# Reading a nanobody interface with PatD, mutation by mutation

The target was the heterocyst frequency control protein PatD from Oscillatoriales, possibly a single domain of it: MLTKEFHKAIAQFRQSLEKLQKTMVSDQSDVNQMTEAFGEVQTVFESRIMQLCDSDSQLQLQSYITETHKQMRLLGLDLRFLKASRHSATTRERLASMRDRISILIGYSTVVLDKTID

The starting binder was a nanobody (VHH): EVQLVESGGGLVQPGGSLTLSCAASGFISEYVGIAWYRQAPGKKRELVAGITIEGTTLYMDSVKGRFTISRDNAKNSVYLQMNSLRAEDTAVYYCARGPFVRGRFRPPLHWGQGTLVTVSS

Co-folded model of the target and the binder:
Amino acid sequence: MLTKEFHKAIAQFRQSLEKLQKTMVSDQSDVNQMTEAFGEVQTVFESRIMQLCDSDSQLQLQSYITETHKQMRLLGLDLRFLKASRHSATTRERLASMRDRISILIGYSTVVLDKTID
Amino acid sequence: EVQLVESGGGLVQPGGSLTLSCAASGFISEYVGIAWYRQAPGKKRELVAGITIEGTTLYMDSVKGRFTISRDNAKNSVYLQMNSLRAEDTAVYYCARGPFVRGRFRPPLHWGQGTLVTVSS
């Protein structure tokens, strides 16, 4: 069972992921908007989610943080490759990968938030 | 509180059938699917079958054609119909929730307690 503090942190993180997801709905990707939205996701992750590791947290929360950290590193890499890409096919592949990782991150957050409902 | 409850395990002869069920007060969503995993003695837990909110299914190769995953939205339940059972299907079977994106089920964070299936003569 998560505390209200942890629930709020995870909900804020999911909200930031949803904002990032919205920058990627258009067939015209705006890399500047994506970069800004990812910056917010990364800030919330580092300031709120990673701080959950510093507490005496439950084992289930440790798994969430571990899997989420993994996906955040890969998402950051996807964005770096997207910014370096010069071909439409490579750009499309990177965008698809980013969308998938954002969906995975939202999914993990949703599972944990469901478990905190009393 | 969301809980995953498996049932339907037991002892069955080779060639027999069992139906496993996963009762959840939770749900499948756009970002979260339900999957069955199994763990045989001395082996790692492995994905057997998964299902999404759209009804897309995934099966490991060794169970294709013998196992069928399905769901009942009204009962918020997921089923694994296992036919033509073999000794190598003996394992503890787990229901799990986690992200299921573009045909790939990610390591789940929500597990049931498991139900034992023994295939033996």
């Amino acid at each position: 069972m998560l505390t209200k503090e942890f629930h709020k942190a995870i909900a804020q993180f999911r909200q930031s992921l949803e904002k990032l997801q919205k920058t990627m709905v258009s067939d015209q990707s705006d890399v500047n908007q994506m970069t800004e939205a990812f910056g917010e996701v990364q800030t919330v992750f580092e300031s709120r989610i990673m701080q959950l590791c510093d507490s005496d947290s439950q084992l289930q929360l440790q798994s969430y943080i571990t899997e989420t950290h993994k996906q955040m590193r890969l998402l950051g890499l996807d964005l770096r490759f997207l910014k370096a890409s010069r071909h439409s096919a490579t750009t499309r592949e990177r965008l698809a990968s980013m969308r998938d990782r954002i969906s995975i991150l939202i999914g993990y957050s949703t599972v944990v938030l469901d478990k905190t409902i009393d | 509180e969301v809980q995953l409850v498996e049932s339907g395990g037991g002892l069955v002869q080779p060639g027999g059938s069992l139906t496993l069920s996963c009762a959840a007060s939770g749900f499948i969503s756009e970002y979260v699917g339900i999957a069955w995993y199994r763990q045989a003695p001395g082996k790692k837990r492995e994905l057997v079958a998964g299902i999404t909110i759209e009804g897309t299914t995934l099966y490991m190769d060794s169970v294709k054609g013998r196992f069928t995953i399905s769901r009942d939205n009204a009962k918020n339940s997921v089923y694994l119909q296992m036919n033509s059972l073999r000794a190598e299907d003996t394992a503890v079977y787990y229901c799990a929730r986690g992200p299921f994106v573009r045909g790939r089920f990610r390591p789940p964070l929500h597990w049931g307690q498991g139900t034992l299936v023994t295939v033996s003569s």

Residues are numbered sequentially along each chain, without an antibody numbering scheme. All structures and binding outcomes here were computed, and none was measured.

The site on PatD was mostly helical, centred on the stretch from Asp100 to Val111, with Gln21, Ser63, Tyr64 and the loop residues Asp114 and Lys115 alongside. The nanobody met it with its first and third complementarity-determining loops: Tyr31 and Val32 of CDR1, and several CDR3 residues between Arg97 and His110. Its framework residue Val2 also touched target Asp114.

Each candidate was compared with its parent sequence, the best design up to that point.

## 1. R97W

R97W brought a large predicted loss of affinity. In the parent sequence, binder Arg97 formed a salt bridge from CDR3 to target Asp114. With tryptophan, the nanobody could not be placed reliably on PatD. A bulky, neutral ring cannot pair with a carboxylate as arginine does, so lost charge, crowding or both may have been responsible. Arg97 stayed.

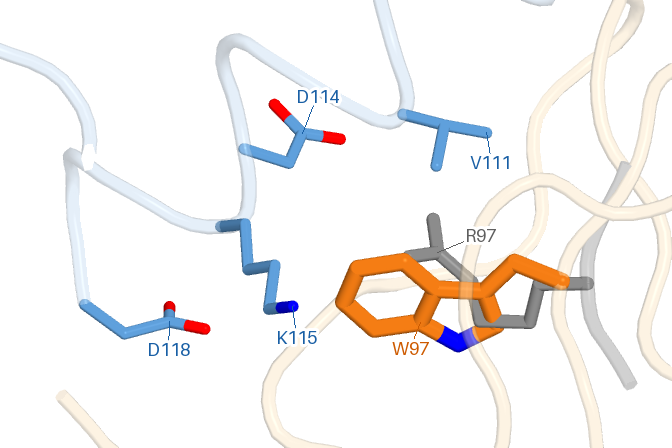
R97W is shown near target Val111, Asp114 and Lys115, with the old side chain gray, the new one orange and target residues blue. Only one of the repeated predictions is pictured each time, with dashes for its possible hydrogen bonds; a bond that most other predictions lack is treated as absent in the text.

## 2. V32Y

Predicted affinity fell sharply with V32Y. Binder Val32, in CDR1, had nestled against target Gly107, Thr110 and Val111, and the tyrosine variant had no dependable bound model. Glycine lets a partner approach a helix closely, which probably suited compact valine and left too little room for an aromatic ring. The mutation was dropped.

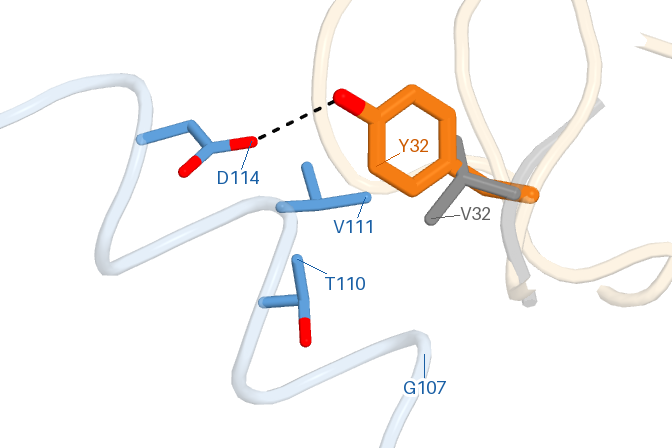
V32Y is shown beside target Gly107, Thr110 and Val111.

## 3. H110K

With H110K, predicted binding was improved. Binder His110, in CDR3, had rested against target Lys115, whereas the new lysine reached target Gln60. Binder Arg97 also gained contact with target Val111, and binder Leu109 with target Gln60. Lys110 lay near the positive charge of target Lys115, normally an unfavorable arrangement, but the added packing may have outweighed that repulsion. This candidate became the parent sequence.

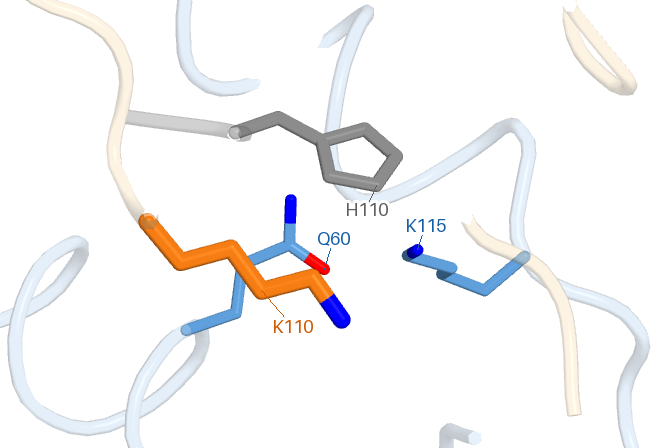
H110K is shown with target Gln60 and Lys115, the old binder laid onto the new pose.

## 4. R102M

R102M was expected to reduce affinity. Binder Arg102, in CDR3, made a salt bridge with target Asp100. Methionine still lay against that aspartate but offered it no countercharge. The likely cost was keeping a long side chain beside an acidic group without the electrostatic reward. The parent sequence was retained.

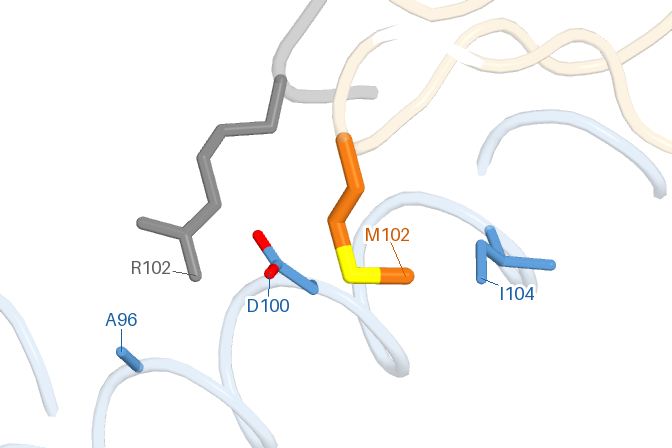
R102M is shown near target Ala96, Asp100 and Ile104.

## 5. L109M

Predicted binding was greatly reduced by L109M. Binder Leu109, in CDR3, sat among target Gln60, Ser63, Tyr64 and Tyr108, bridging separate helical segments. The methionine variant gave no trustworthy complex. Both side chains are hydrophobic and similar in size, so the result suggests that leucine's branched shape mattered. Leu109 was kept.

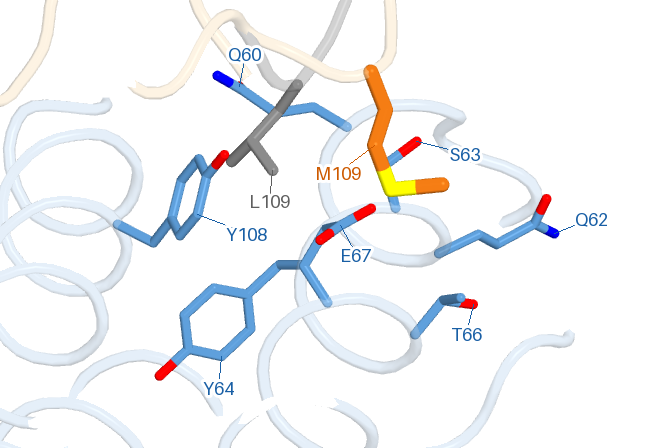
L109M is laid onto the earlier design's pose, among target Gln60, Ser63, Tyr64 and Tyr108.

## 6. V101T+L109S

The pair V101T+L109S produced a large predicted loss and was discarded. In CDR3, binder Val101 had contacted target Asp100, Ser103 and Ile104, while binder Leu109 lay against target Tyr64, Tyr108 and their neighbors. No convincing binding arrangement emerged for the variant. Both mutations put hydroxyl groups where nonpolar side chains had packed, plausibly weakening hydrophobic contact, but their separate effects could not be resolved.

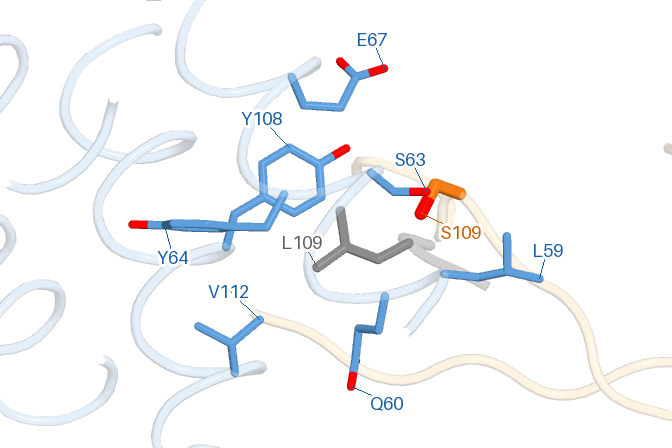
L109S is laid onto the earlier design's pose, near target Ser63, Tyr64 and Tyr108.

## 7. R102G

Predicted affinity rose with R102G, and the mutation was carried forward. Binder Gly102 only grazed target Asp100, so the salt bridge was gone. Elsewhere, binder Leu109 exchanged its contact with target Gln60 for one with Val111, and binder Lys110 no longer sat close to target Lys115.

Methionine had also removed the bridge, with the opposite outcome. One reading is that a long side chain here carried a cost that arginine's charge partly repaid, while glycine avoided that cost and let CDR3 settle differently.

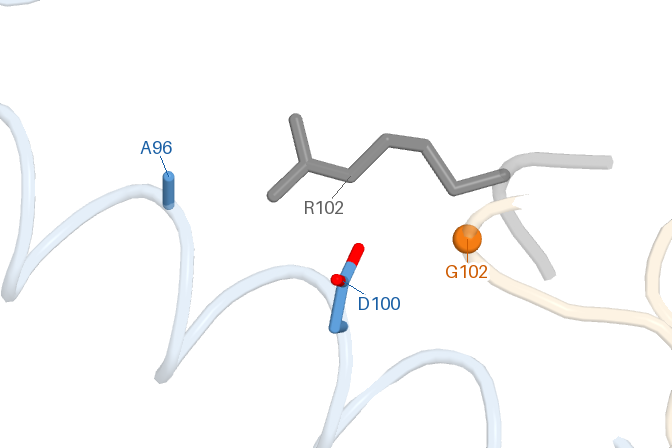
R102G is shown beside target Ala96 and Asp100.

## 8. L109A

L109A was expected to reduce affinity severely. In the parent sequence, binder Leu109 now contacted target Ser63, Tyr64, Tyr108 and Val111. With alanine, the nanobody's position became uncertain. A lone methyl group presumably could not fill the space between those residues, even though it was nonpolar. Leucine remained.

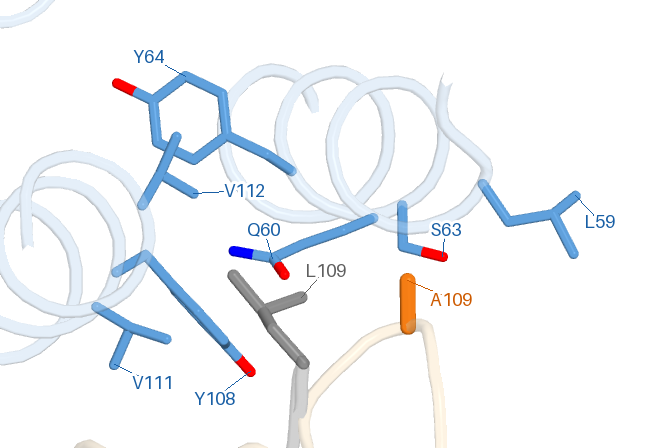
L109A is laid onto the earlier design's pose, among target Ser63, Tyr64, Tyr108 and Val111.

## 9. G98D

G98D caused a steep fall in predicted affinity and was not kept. Binder Gly98, in CDR3, had made only glancing contact with target Val111, yet the aspartate variant yielded no reliable complex. The mutation may have forced a charge against a hydrophobic surface or disturbed a backbone shape that needed glycine. Sparse contact did not mean that the position was free to vary.

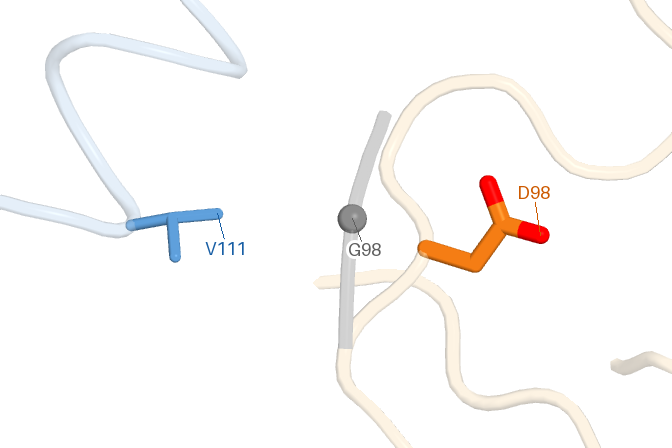
G98D is laid onto the earlier design's pose, beside target Val111.

## 10. V32S+V101S

For V32S+V101S, predicted binding was strongly reduced. Binder Val32 had covered target Gly107, Thr110 and Val111, and binder Val101 had covered target Asp100, Ser103 and Ile104. The double mutant had no well-defined placement. Small, polar serines probably gave up nonpolar packing along this helix, although neither mutation was tested alone. Both valines stayed.

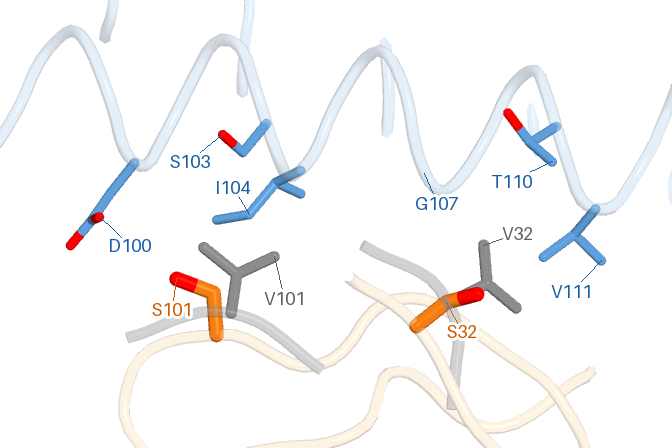
V32S+V101S is laid onto the earlier design's pose, along target Asp100, Ser103, Ile104, Gly107, Thr110 and Val111.

## 11. T52S+R106Y

T52S+R106Y gave a predicted gain and became the parent sequence. Binder residue 52, in CDR2, had no consistent target contact as either threonine or serine. In CDR3, binder Tyr106 lay against target Ile104, as Arg106 had. An aromatic ring may suit that hydrophobic neighbor better than a charged side chain does, but an indirect contribution from T52S could not be excluded.

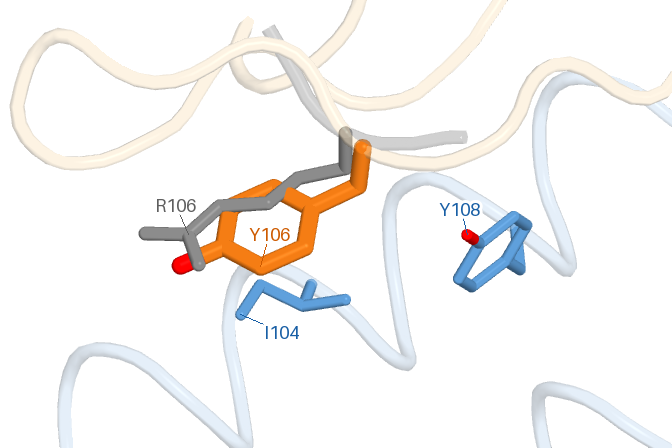
R106Y is shown with target Ile104 and Tyr108.

## 12. F27Y+P107L

Predicted affinity dropped markedly with F27Y+P107L, and neither mutation was retained. In CDR1, binder Tyr27 made fuller contact with target Asp114 than Phe27 had. In CDR3, binder Leu107 preserved proline's contact with target Glu67 and its backbone hydrogen bond to target Tyr108. Binder Arg97, however, lost contact with target Val111. These modest changes did not explain so large a loss, though removing proline may have loosened the loop.

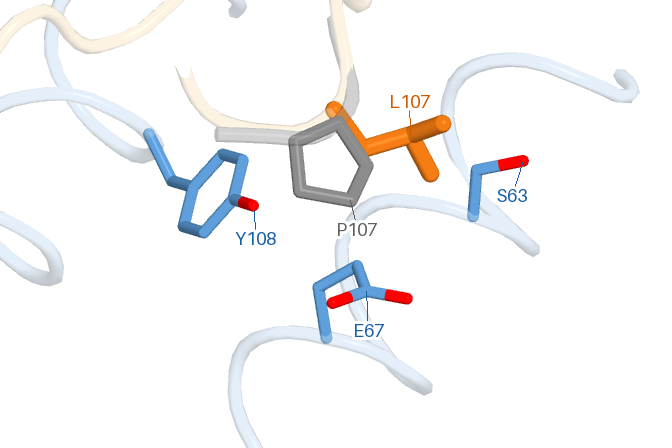
P107L is shown near target Ser63, Glu67 and Tyr108.

## 13. Y31F+L109Y

A large predicted loss followed Y31F+L109Y, leaving the parent sequence unchanged. Binder Tyr31 had hydrogen-bonded to target Gln21 and leaned on target Ser103 and Ile106. Phenylalanine lacks the hydroxyl for that bond, while tyrosine at binder position 109 may have crowded the space by target Tyr64 and Tyr108. The variant could not be positioned with confidence, and either mutation could have been responsible.

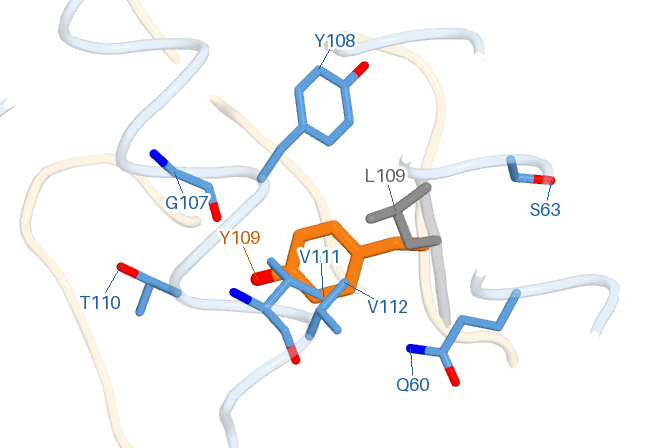
L109Y is laid onto the earlier design's pose, near target Ser63, Tyr108 and Val111.

## 14. Y31T+K110S

Predicted binding was reduced with Y31T+K110S, so the pair was set aside. Binder Thr31 still touched target Ser103 but lacked the hydrogen bond to Gln21 and the contact with Ile106. Binder Lys110 by now only brushed target Gln60 and Val111, and serine brushed those along with Lys115. The contacts pointed toward position 31 as the likelier cause, without isolating it.

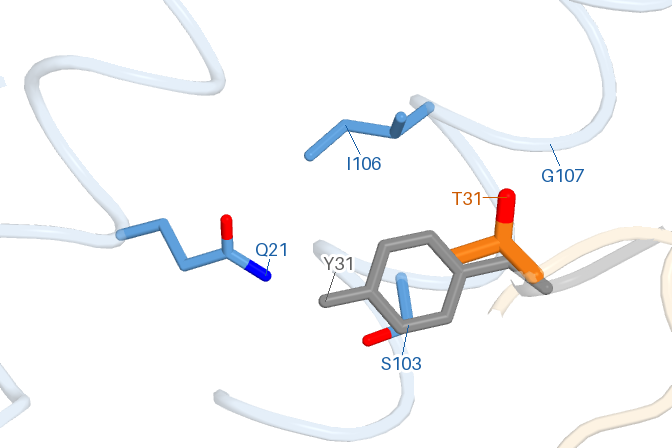
Y31T is shown with target Gln21, Ser103 and Ile106.

## 15. L109W

L109W lowered predicted affinity greatly and was rejected. Binder Leu109 had fitted among target Ser63, Tyr64, Tyr108 and Val111, whereas tryptophan left the bound arrangement unresolved. Its ring system was probably too large. Together with the methionine and alanine results, this suggested a site selective for both size and shape.

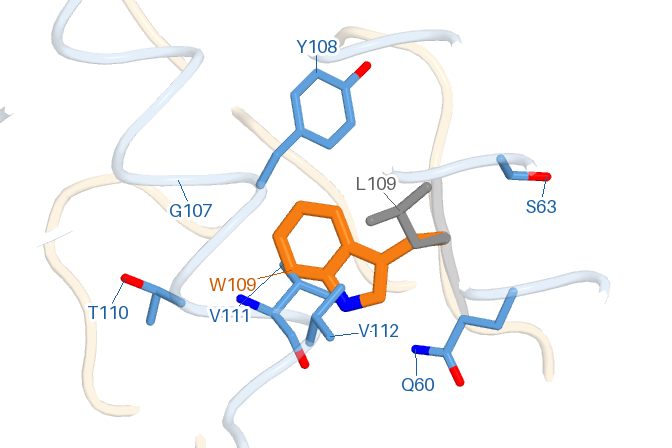
L109W is laid onto the earlier design's pose, near target Ser63, Tyr108 and Val111.

## 16. P99I+K110I

P99I+K110I was expected to reduce affinity substantially and was not carried forward. In CDR3, binder Ile99 kept proline's contacts with target Ile104 and Tyr108 and added Gly107. Binder Ile110 made firmer contact with target Val111 than lysine had. Meanwhile, binder Val32 lost target Gly107 and Thr110, and binder Arg97 lost target Val111. The isoleucines may have gained local packing by displacing their neighbors, though their individual roles were unknown.

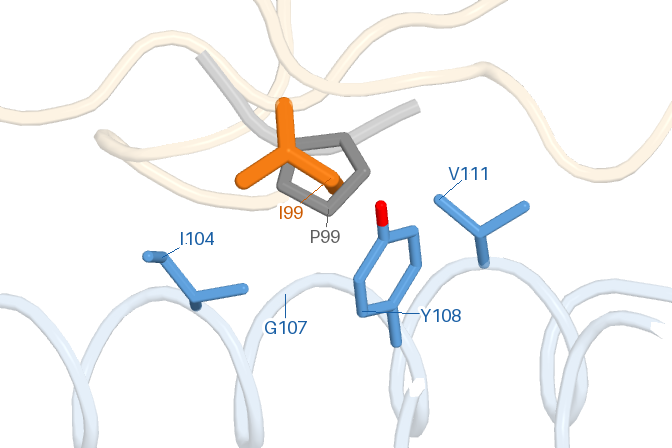
P99I is shown with target Ile104, Gly107, Tyr108 and Val111.

## The best design and what PatD favors

Candidate 11 was the best overall, carrying T52S+R102G+R106Y+H110K relative to the start. Its predicted binding was greatly improved over the starting design, and its interface was modelled with confidence.

Its sequence was: EVQLVESGGGLVQPGGSLTLSCAASGFISEYVGIAWYRQAPGKKRELVAGISIEGTTLYMDSVKGRFTISRDNAKNSVYLQMNSLRAEDTAVYYCARGPFVGGRFYPPLKWGQGTLVTVSS

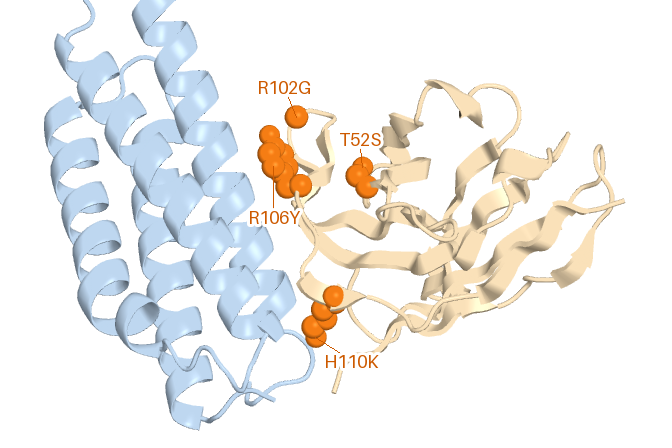
The whole final complex is shown with the target pale blue, the binder pale orange and the side chains that differ from the start as orange spheres.

The predictions favor compact hydrophobic side chains against the PatD helices. These are binder Val32 over target Gly107, Thr110 and Val111, binder Val101 beside target Ile104, and binder Leu109 among target Ser63, Tyr64, Tyr108 and Val111. Around this core, they favor binder Arg97 for its salt bridge to target Asp114 and binder Tyr31 for its hydrogen bond to target Gln21.

Elsewhere in the binder's CDR3, they favor glycine at 98 and 102, proline at 99 and 107, tyrosine at 106, and lysine over histidine at 110. The evidence for positions 31, 99, 101, 106 and 107 is less direct, because it came only from paired mutations.

The predictions argue against large rings at binder positions 32 and 97, aspartate at 98, methionine at 102, and every tested replacement of Leu109. They also caution against adding contacts at one position at the expense of packing elsewhere.